Researcher: The target is a DUF7793 domain-containing protein from Brumimicrobium: MKVIVKKSLGYADVTIYDNDIFHTHVLSAKPLTLEQAKEITNFRMTNMKGRKALMLSTGEDRYIIPTQEALDYIQSTNRAATVKGDAFVIKSLSQRLFIKTVNNLRKMQTPVSFFASNQKAIDWLLRIKS

The starting antibody Fv, numbered sequentially along each chain: VH: EVQLQESGPSLVKPSQTLSLTCSVTGDSVTSGAWSWIRKFPGNKLEYMGYIFDDGNIYYHPSLKSRISITRDTSKNQHYLQLSSVTTEDTATYYCANAVKNYWGEGTLVTVSA VL: DIVLTQSPATLSVTPGDSVSLSCRASQSISFMLHWYQQKSHESPRLLIKYASTLQSGIPSRFSGSGSGTDFTLSINSVETEDFGMYFCQQLYDDALTFGGGTKLEIK

The two are predicted to dock like this:
Amino acid sequence: MKVIVKKSLGYADVTIYDNDIFHTHVLSAKPLTLEQAKEITNFRMTNMKGRKALMLSTGEDRYIIPTQEALDYIQSTNRAATVKGDAFVIKSLSQRLFIKTVNNLRKMQTPVSFFASNQKAIDWLLRIKS
Amino acid sequence: EVQLQESGPSLVKPSQTLSLTCSVTGDSVTSGAWSWIRKFPGNKLEYMGYIFDDGNIYYHPSLKSRISITRDTSKNQHYLQLSSVTTEDTATYYCANAVKNYWGEGTLVTVSA
Amino acid sequence: DIVLTQSPATLSVTPGDSVSLSCRASQSISFMLHWYQQKSHESPRLLIKYASTLQSGIPSRFSGSGSGTDFTLSINSVETEDFGMYFCQQLYDDALTFGGGTKLEIK
């Protein structure tokens, strides 16, 4: 897949690919804030021009729970209308257990799945594209 | 409402393979992460391994060469196989859902000649 | 492998007493610790998840605190149904481990 546009936000790197994958790679060890979630969304909406995104989320080894305001935002109906699905890459099995147990993505209005590798996440996203 | 039930032999001879079944009612075996835990004489608990809804599996390193955890979604069951057992494998075996924290009643397995 | 050391091994109390059970980890595990209760002839029951979050359906007399290496389960005003074994479990790394347990018994 080919890169269309890429931007470094400091706390994360965001990349749009020609197959409608929107990749967010989180660099920060701090909870994602509402302002950061809005910044990512503004970049995505501006550059995808009405196309629904296939969201790929990756980061460092540890999953860090976003602020409650950011969680509410990413679980919103308005966001769901612009997204086909969310794939999260979490390599550690204890971290995948943590994410599922705390269940703070339970109100996501998009299909959500967790993977140990980027390639499996991409394969899943491309299956739901159709 | 949700019930987990372990079944299998209560007595196994050394060097044989221990096979246990966890039958799930009231929930789907594809929901969460499904695990096997055992309790030795003397109240020591060991987390043996777990299988996620996408089929990814963790095995405890001390058991990795002898353990298999599998599932059958059509029967809503998951399974433990532990090969080459010794008397040190004598324990009460529990199945559980690690995410939702449901536990079976446990089944005592004795390994003896 | 992360070792969890529980103390005391046995705690004898009278109903109505308030008690604290200790779990110490061999390395920092952040807040990644569960507390379980196991009564005779029963399976374990989750009390506290991730150090301090009370599991649904568990009485409010149970509480958890701590982070890093030192964790505490507190029972305010012990009731007769609270006697039994208590185990901590770490979920920091993939090799999940349990502590050795504390027996809470009637004095």
């Amino acid at each position: 897949m080919k890169v269309i546009v890429k931007k470094s936000l400091g706390y994360a790197d965001v990349t749009i690919y020609d197959n409608d994958i929107f990749h967010t790679h989180v660099l920060s060890a701090k909870p994602l804030t509402l302002e950061q979630a809005k910044e990512i969304t503004n970049f995505r909406m501006t550059n995808m021009k009405g196309r629904k995104a296939l969201m790929l989320s990756t980061g460092e080894d540890r999953y860090i729970i976003p602020t409650q305001e950011a969680l509410d935002y990413i679980q919103s109906t308005n966001r769901a209308a612009t997204v086909k699905g969310d794939a999260f890459v979490i390599k550690s099995l204890s971290q995948r257990l943590f994410i599922k147990t705390v269940n703070n993505l339970r109100k996501m209005q998009t299909p959500v799945s967790f993977f140990a590798s980027n390639q499996k996440a991409i394969d899943w996203l491309l299956r739901i594209k159709s | 409402e949700v019930q987990l039930q372990e079944s299998g032999p209560s007595l196994v001879k050394p060097s044989q393979t221990l096979s246990l079944t966890c039958s799930v009612t009231g929930d789907s075996v594809t929901s969460g992460a499904w695990s096997w835990i055992r309790k030795f004489p003397g109240n020591k608990l060991e987390y043996m391994g777990y299988i996620f809804d996408d089929g990814n599996i963790y095995y405890h390193p001390s058991l990795k060469s002898r353990i298999s955890i599998t599932r059958d979604t059509s029967k809503n069951q998951h399974y433990l196989q532990l090969s080459s057992v010794t008397t040190e494998d004598t324990a009460t075996y529990y199945c559980a859902n690690a995410v939702k924290n449901y536990w079976g009643e446990g089944t005592l397995v004795t390994v003896s000649a | 492998d992360i070792v969890l050391t529980q103390s005391p091994a046995t705690l004898s109390v009278t109903p109505g007493d308030s008690v604290s059970l200790s779990c110490r980890a061999s390395q920092s595990i952040s807040f990644m610790l569960h507390w379980y209760q196991q009564k005779s002839h029963e399976s374990p029951r989750l009390l506290i998840k991730y150090a301090s979050t009370l599991q649904s359906g568990i009485p409010s007399r149970f509480s958890g605190s701590g982070s890093g290496t030192d964790f505490t389960l507190s029972i305010n005003s012990v009731e007769t149904e609270d006697f039994g074994m208590y185990f901590c479990q770490q979920l920091y790394d993939d090799a999940l481990t349990f502590g050795g347990g504390t027996k809470l018994e009637i004095k």

Modeller: All structures and binding effects here are computed predictions, not measurements.

Researcher: Can the light-chain Phe31→Tyr/Asp93→Lys variant out-bind the starting design?

Modeller: Yes, it is predicted to, and it becomes the reference. Phe31 packs against only the target's Phe98. Tyr31 keeps that contact, hydrogen-bonds to the target's Pro66 backbone and reaches Thr67, Gln68 and Leu71. Light-chain Met32 also picks up target Ile65. Position 93 merely grazes target Ser94 either way, so the added hydroxyl is the likelier cause, though the substitutions come together.

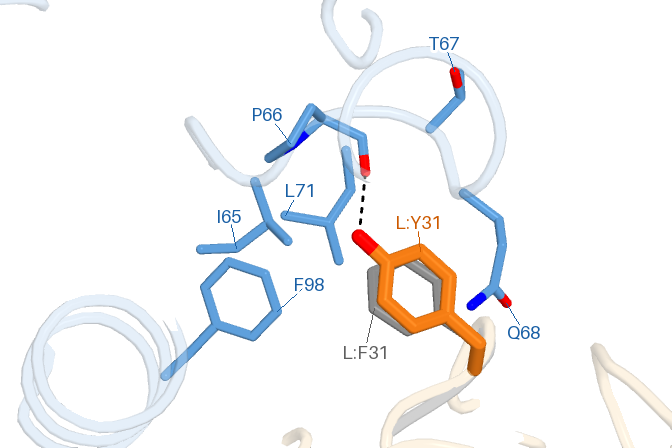
Light-chain Phe31→Tyr, with the old side chain gray, the new one orange, and target Ile65, Pro66, Thr67, Gln68, Leu71 and Phe98 blue. The close-ups each come from a single predicted structure, whose polar contacts are dashed; some don't hold up in repeat predictions, and the text doesn't count them.

Researcher: Quick check on heavy-chain Asp54→Asn/light-chain Asp94→Leu: gain, loss or wash?

Modeller: A large predicted loss. In the reference, Asp54 forms a salt bridge with target Arg96, while Asp94 hydrogen-bonds to target Ser92, Ser94 and the backbone of Leu93 and Ser94. Asparagine lacks the charge, and leucine's side chain cannot hydrogen-bond. The variant has no reliable pose, so its contacts are unknown.

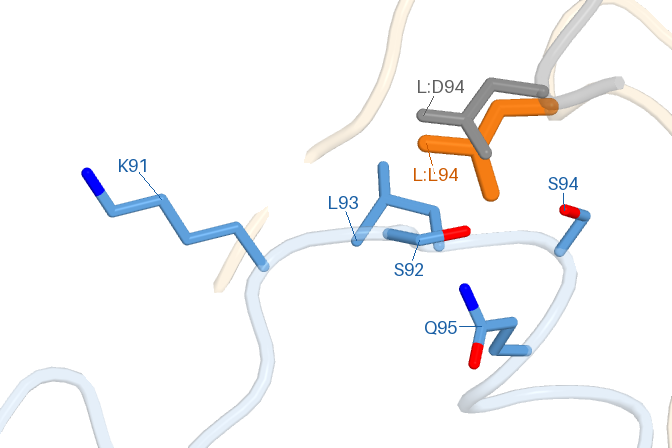
Light-chain Asp94→Leu, laid onto the reference pose beside target Ser92, Leu93 and Ser94.

Researcher: Imagine the reference with only heavy-chain Val99→Ala/light-chain Asp94→Glu. How would its affinity compare?

Modeller: Predicted affinity is far lower, again without a dependable pose. Val99 rests against target Lys100 and Asn104, and alanine offers less surface. Glutamate keeps Asp94's charge, but its extra carbon may misplace the carboxylate. Either change could be responsible.

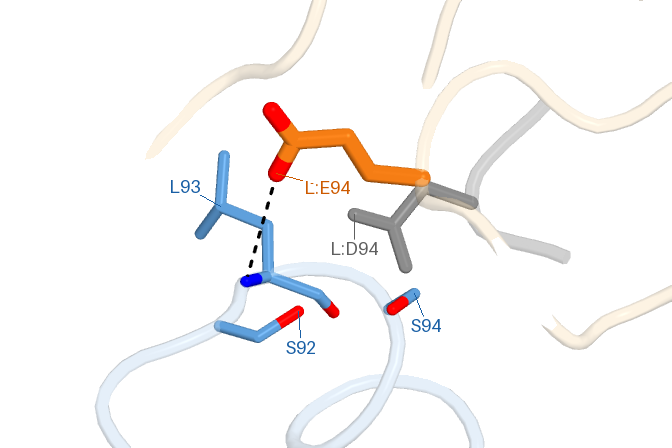
Light-chain Asp94→Glu beside target Ser92, Leu93 and Ser94.

Researcher: Would heavy-chain Ser31→Asp/Tyr50→Ala be preferred over the reference?

Modeller: Yes, it is predicted to bind better and becomes the reference. Heavy-chain position 31 makes no consistent contact before or after. Tyr50 lies against target Leu93, which Ala50 only brushes, but heavy-chain Tyr47 and light-chain Leu96 now meet that leucine, and heavy-chain Asn56 reaches target Arg96. Removing the ring may let Leu93 settle among these neighbours, although Asp31 could also contribute.

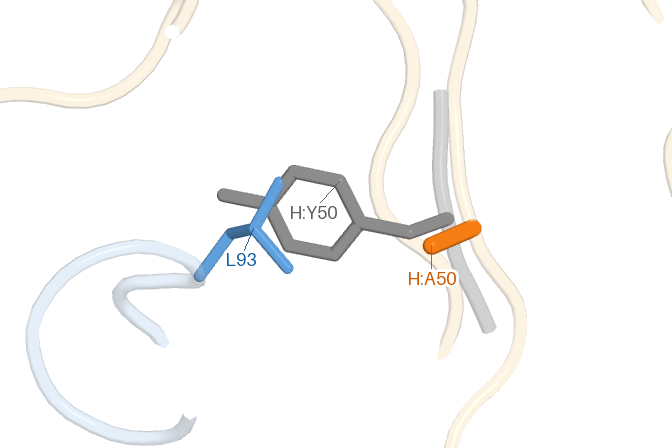
Heavy-chain Tyr50→Ala beside target Leu93.

Researcher: Can heavy-chain Ala98→Tyr/light-chain Tyr31→Asp out-bind the reference?

Modeller: No, the prediction falls far short. Tyr98 contacts target Leu97 just as alanine does. Light-chain Asp31 gives up the tyrosine's whole patch, including the hydrogen bond to target Pro66, and light-chain Met32 loses target Ile65. A short, charged side chain probably suits that largely nonpolar surface poorly. Meanwhile, the salt bridge to target Lys100 passes from heavy-chain Asp53 to heavy-chain Asp31.

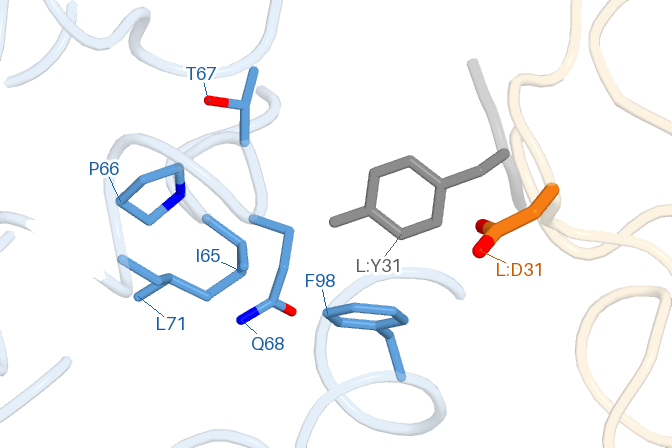
Light-chain Tyr31→Asp with target Ile65, Pro66, Thr67, Gln68, Leu71 and Phe98.

Researcher: Light-chain Tyr31→Leu/Tyr92→Gly: gain, loss or wash?

Modeller: A large loss in predicted binding. Leu31 holds none of the tyrosine's contacts, which suggests that being hydrophobic is not enough there. Gly92 gives up Tyr92's packing against target Tyr63 and its backbone hydrogen bond to target Ser94, perhaps because glycine loosens the loop.

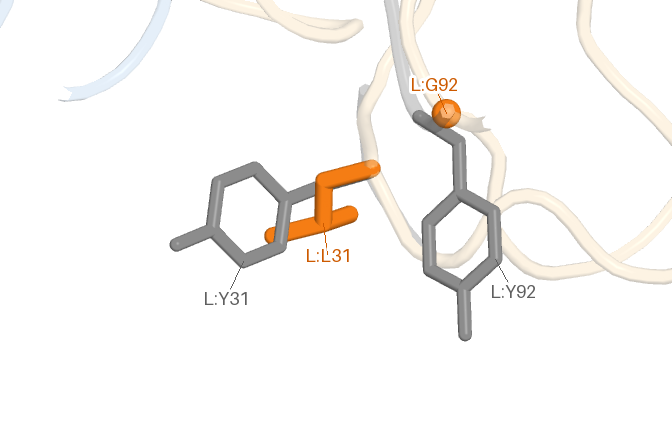
Light-chain Tyr31→Leu/Tyr92→Gly, with no target residue close enough to be drawn.

Researcher: Suppose only light-chain Tyr31→Phe/Leu91→Phe separates a variant from the reference. How does affinity compare?

Modeller: It is expected to be much lower. Phe91 packs against target Leu97, which Leu91 only skims. Phe31, however, retreats to target Phe98 alone, as in the starting design. That points to the hydroxyl as what holds the ring against the wider patch, although the bulkier Phe91 may carry its own cost.

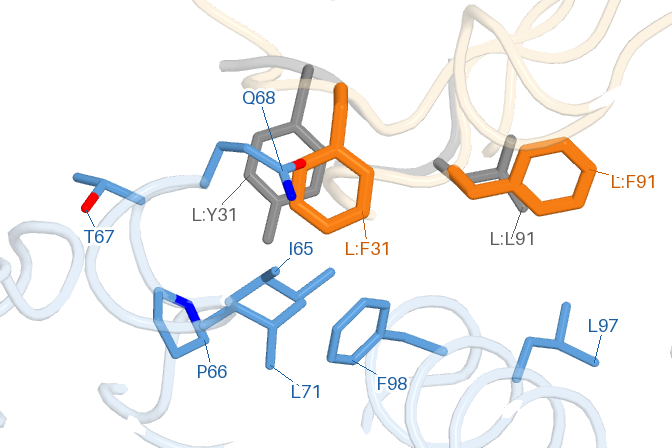
Light-chain Tyr31→Phe/Leu91→Phe with target Pro66, Gln68, Leu71, Leu97 and Phe98.

Researcher: Would heavy-chain Ala50→Trp/light-chain Tyr31→Thr be favored for engaging the target?

Modeller: No, the reference is predicted to bind far better. Trp50 reaches target Leu93, Ser94 and Leu97, but heavy-chain Tyr47 and Tyr58 lose Leu93, and heavy-chain Asn56 loses target Arg96. The large ring seems to take over its neighbours' role. Thr31 makes no stable contact, presumably because its hydroxyl sits on too short a side chain.

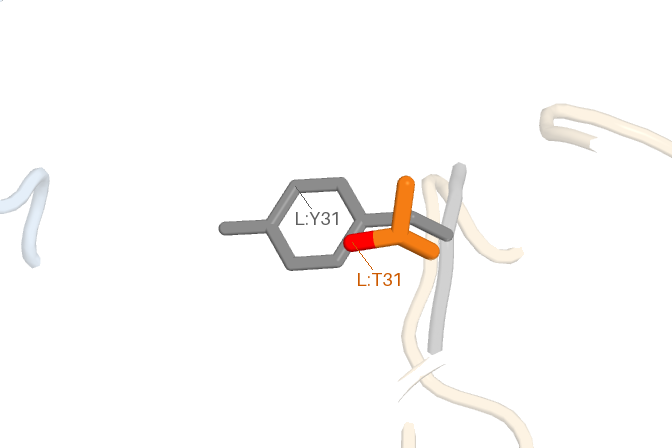
Light-chain Tyr31→Thr, with no target residue near enough to be shown.

Researcher: Can heavy-chain Phe52→Gln/light-chain Tyr31→His beat the reference?

Modeller: No, it is predicted to be weaker. Gln52 keeps the phenylalanine's contacts with target Leu93 and Arg96 and adds a hydrogen bond to the arginine. His31 only grazes target Phe98 and loses the rest of the patch. Histidine is both aromatic and polar, but probably lacks tyrosine's reach.

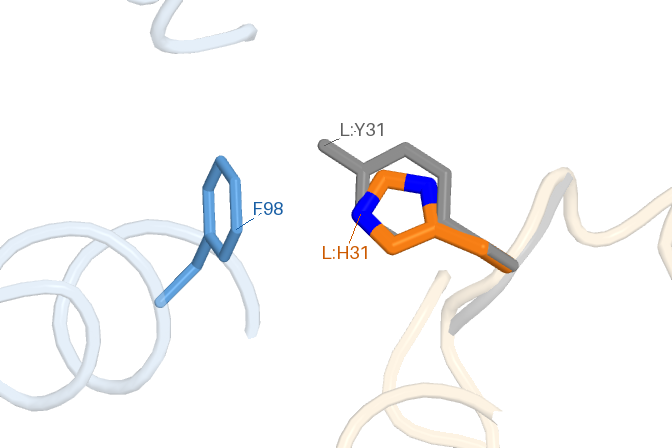
Light-chain Tyr31→His beside target Phe98.

Researcher: Gain, loss or wash for heavy-chain Asp54→Phe/light-chain Asp94→Tyr?

Modeller: A large predicted loss, with no trustworthy pose. Phenylalanine cannot replace the salt bridge to target Arg96, and tyrosine is probably too bulky to reproduce Asp94's close hydrogen bonds around target Ser92 and Ser94. The two effects cannot be separated.

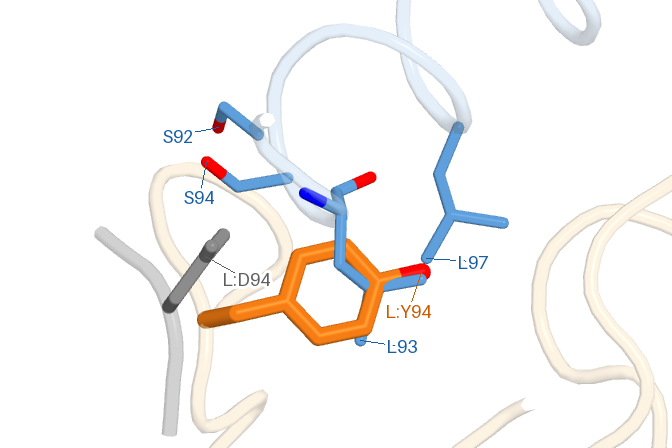
Light-chain Asp94→Tyr, laid onto the reference pose with target Ser92, Leu93, Ser94 and Leu97.

Researcher: Picture the reference with just heavy-chain Val99→Ile/light-chain Asp94→Gly. What happens to affinity?

Modeller: Modelled affinity is lower. Ile99 extends valine's contact with target Lys100 to Leu97 and Asn104, though heavy-chain Ala98 loses Leu97. Gly94 keeps none of the aspartate's hydrogen bonds, the likely cost. A pose does survive here, perhaps because glycine leaves a gap where larger replacements might clash.

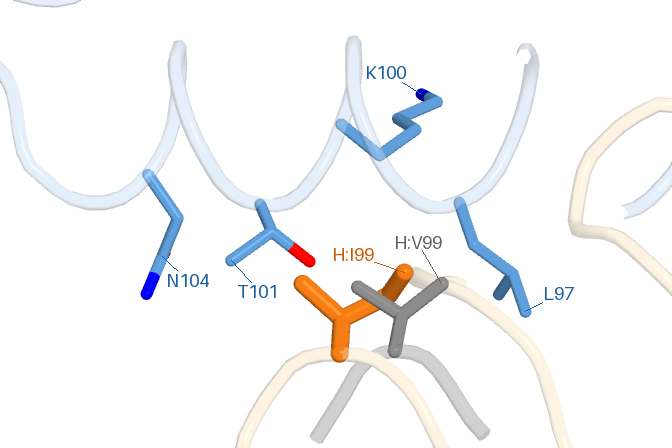
Heavy-chain Val99→Ile with target Leu97, Lys100, Thr101 and Asn104.

Researcher: Would heavy-chain Tyr58→Phe/light-chain Tyr50→Glu be preferred?

Modeller: No, predictions strongly favor the reference, and the variant finds no convincing pose. Tyr58 packs against target Leu93, which phenylalanine could plausibly still do. Light-chain Tyr50 lies on target Phe98 and Thr101 and hydrogen-bonds to the Phe98 backbone. Putting a charge on that mostly nonpolar helix face seems the more disruptive change, but neither is isolated.

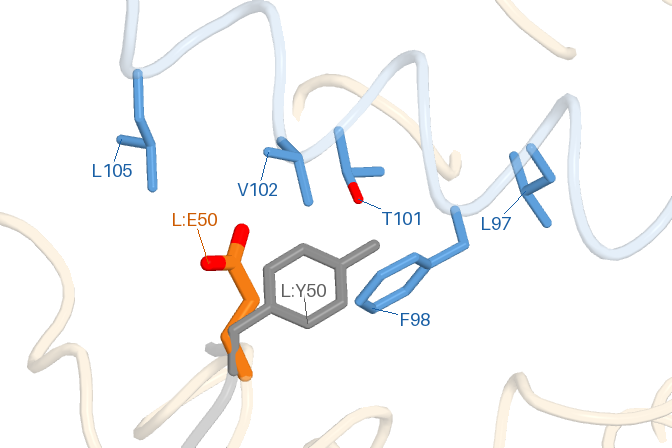
Light-chain Tyr50→Glu with target Leu97, Phe98, Thr101, Val102 and Leu105.

Researcher: Can light-chain Lys49→Leu/Tyr92→Thr out-bind the reference?

Modeller: Yes, by prediction it can, and it becomes the reference. Lys49, in the framework, brushes target Thr101 and Leu105, while Leu49 brushes only Thr101. Thr92 gives up target Tyr63 but, unlike the earlier glycine, keeps the backbone hydrogen bond to target Ser94. Heavy-chain Phe52 gains target Phe114. These contacts do not clearly explain the improvement.

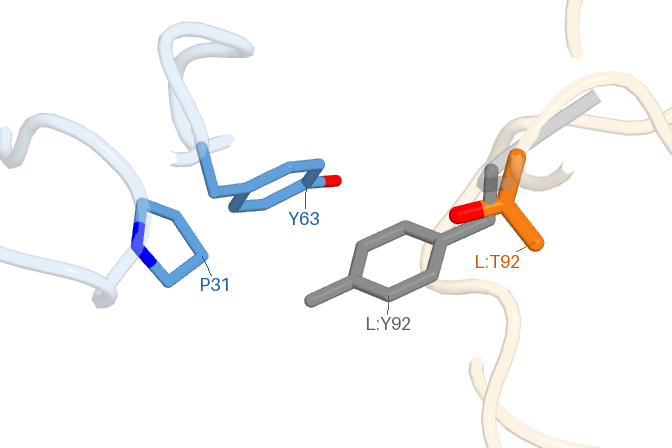
Light-chain Tyr92→Thr with target Pro31 and Tyr63.

Researcher: And heavy-chain Phe52→Asp/light-chain Leu96→Phe: gain, loss or wash?

Modeller: A predicted loss. Asp52 forms a salt bridge with target Arg96 but surrenders the ring's packing against target Leu93, Arg96 and Phe114. Phe96 adds target Leu97 to the leucine's contacts with Leu93 and Ser94. Heavy-chain Tyr47, Asn56 and Ala98 lose their contacts with the target, so the new pairing may not repay the disturbed packing.

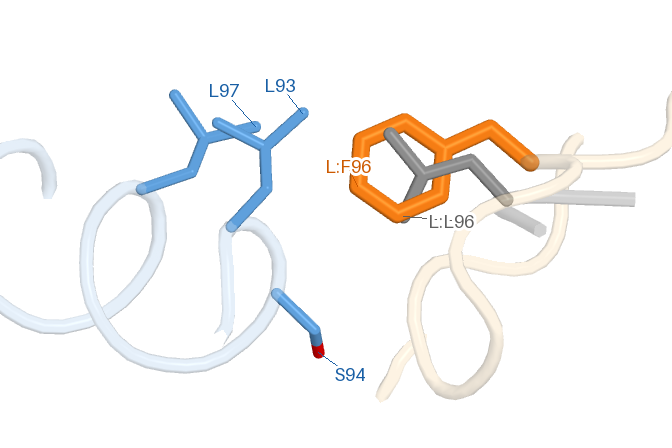
Light-chain Leu96→Phe with target Leu93, Ser94 and Leu97.

Researcher: Which design comes out best overall?

Modeller: The one carrying heavy-chain Ser31→Asp/Tyr50→Ala and light-chain Phe31→Tyr/Lys49→Leu/Tyr92→Thr/Asp93→Lys. It is predicted to bind far better than the start, with a confidently modelled interface.

Its sequence is: VH: EVQLQESGPSLVKPSQTLSLTCSVTGDSVTDGAWSWIRKFPGNKLEYMGAIFDDGNIYYHPSLKSRISITRDTSKNQHYLQLSSVTTEDTATYYCANAVKNYWGEGTLVTVSA VL: DIVLTQSPATLSVTPGDSVSLSCRASQSISYMLHWYQQKSHESPRLLILYASTLQSGIPSRFSGSGSGTDFTLSINSVETEDFGMYFCQQLTKDALTFGGGTKLEIK

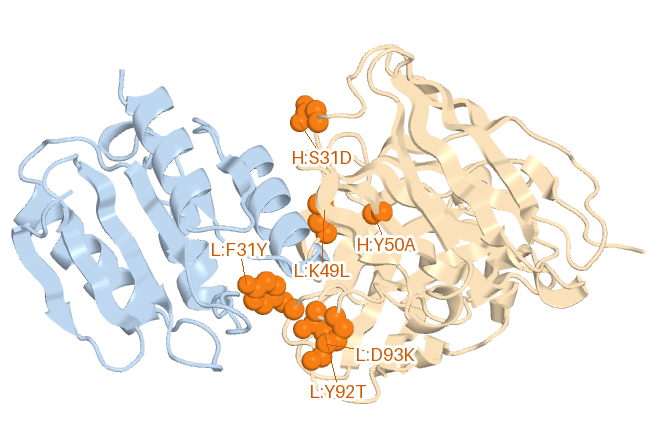
The final complex, with the target pale blue, the binder pale orange and side chains that differ from the start as orange spheres.

Researcher: What does this target want from a binder?

Modeller: The predictions favor nonpolar packing along the target helix bearing Leu93, Leu97 and Phe98, secured by well-placed polar groups. Light-chain Tyr31 supplies a ring for Phe98 and a hydroxyl that can reach the Pro66 backbone. Light-chain Asp94 supplies a short carboxylate at the helix's start, around Ser92 and Ser94. Every variant replacing either fares worse, though always alongside a second substitution.

Target Leu93 is best surrounded by heavy-chain Tyr47, Phe52 and Tyr58 and light-chain Leu96, with a small residue at heavy-chain 50. Heavy-chain Ala98 and Val99 cover target Leu97 and Lys100, and light-chain Met32 and Tyr50 cover Phe98. Heavy-chain Asp53 and Asp54 pair with target Lys100 and Arg96. Light-chain 92 seems to need its backbone hydrogen bond more than a ring.

The predictions argue against acidic residues facing target Phe98, against extra bulk around Leu93 and Leu97, and against trading the heavy-chain Phe52 ring for a polar contact.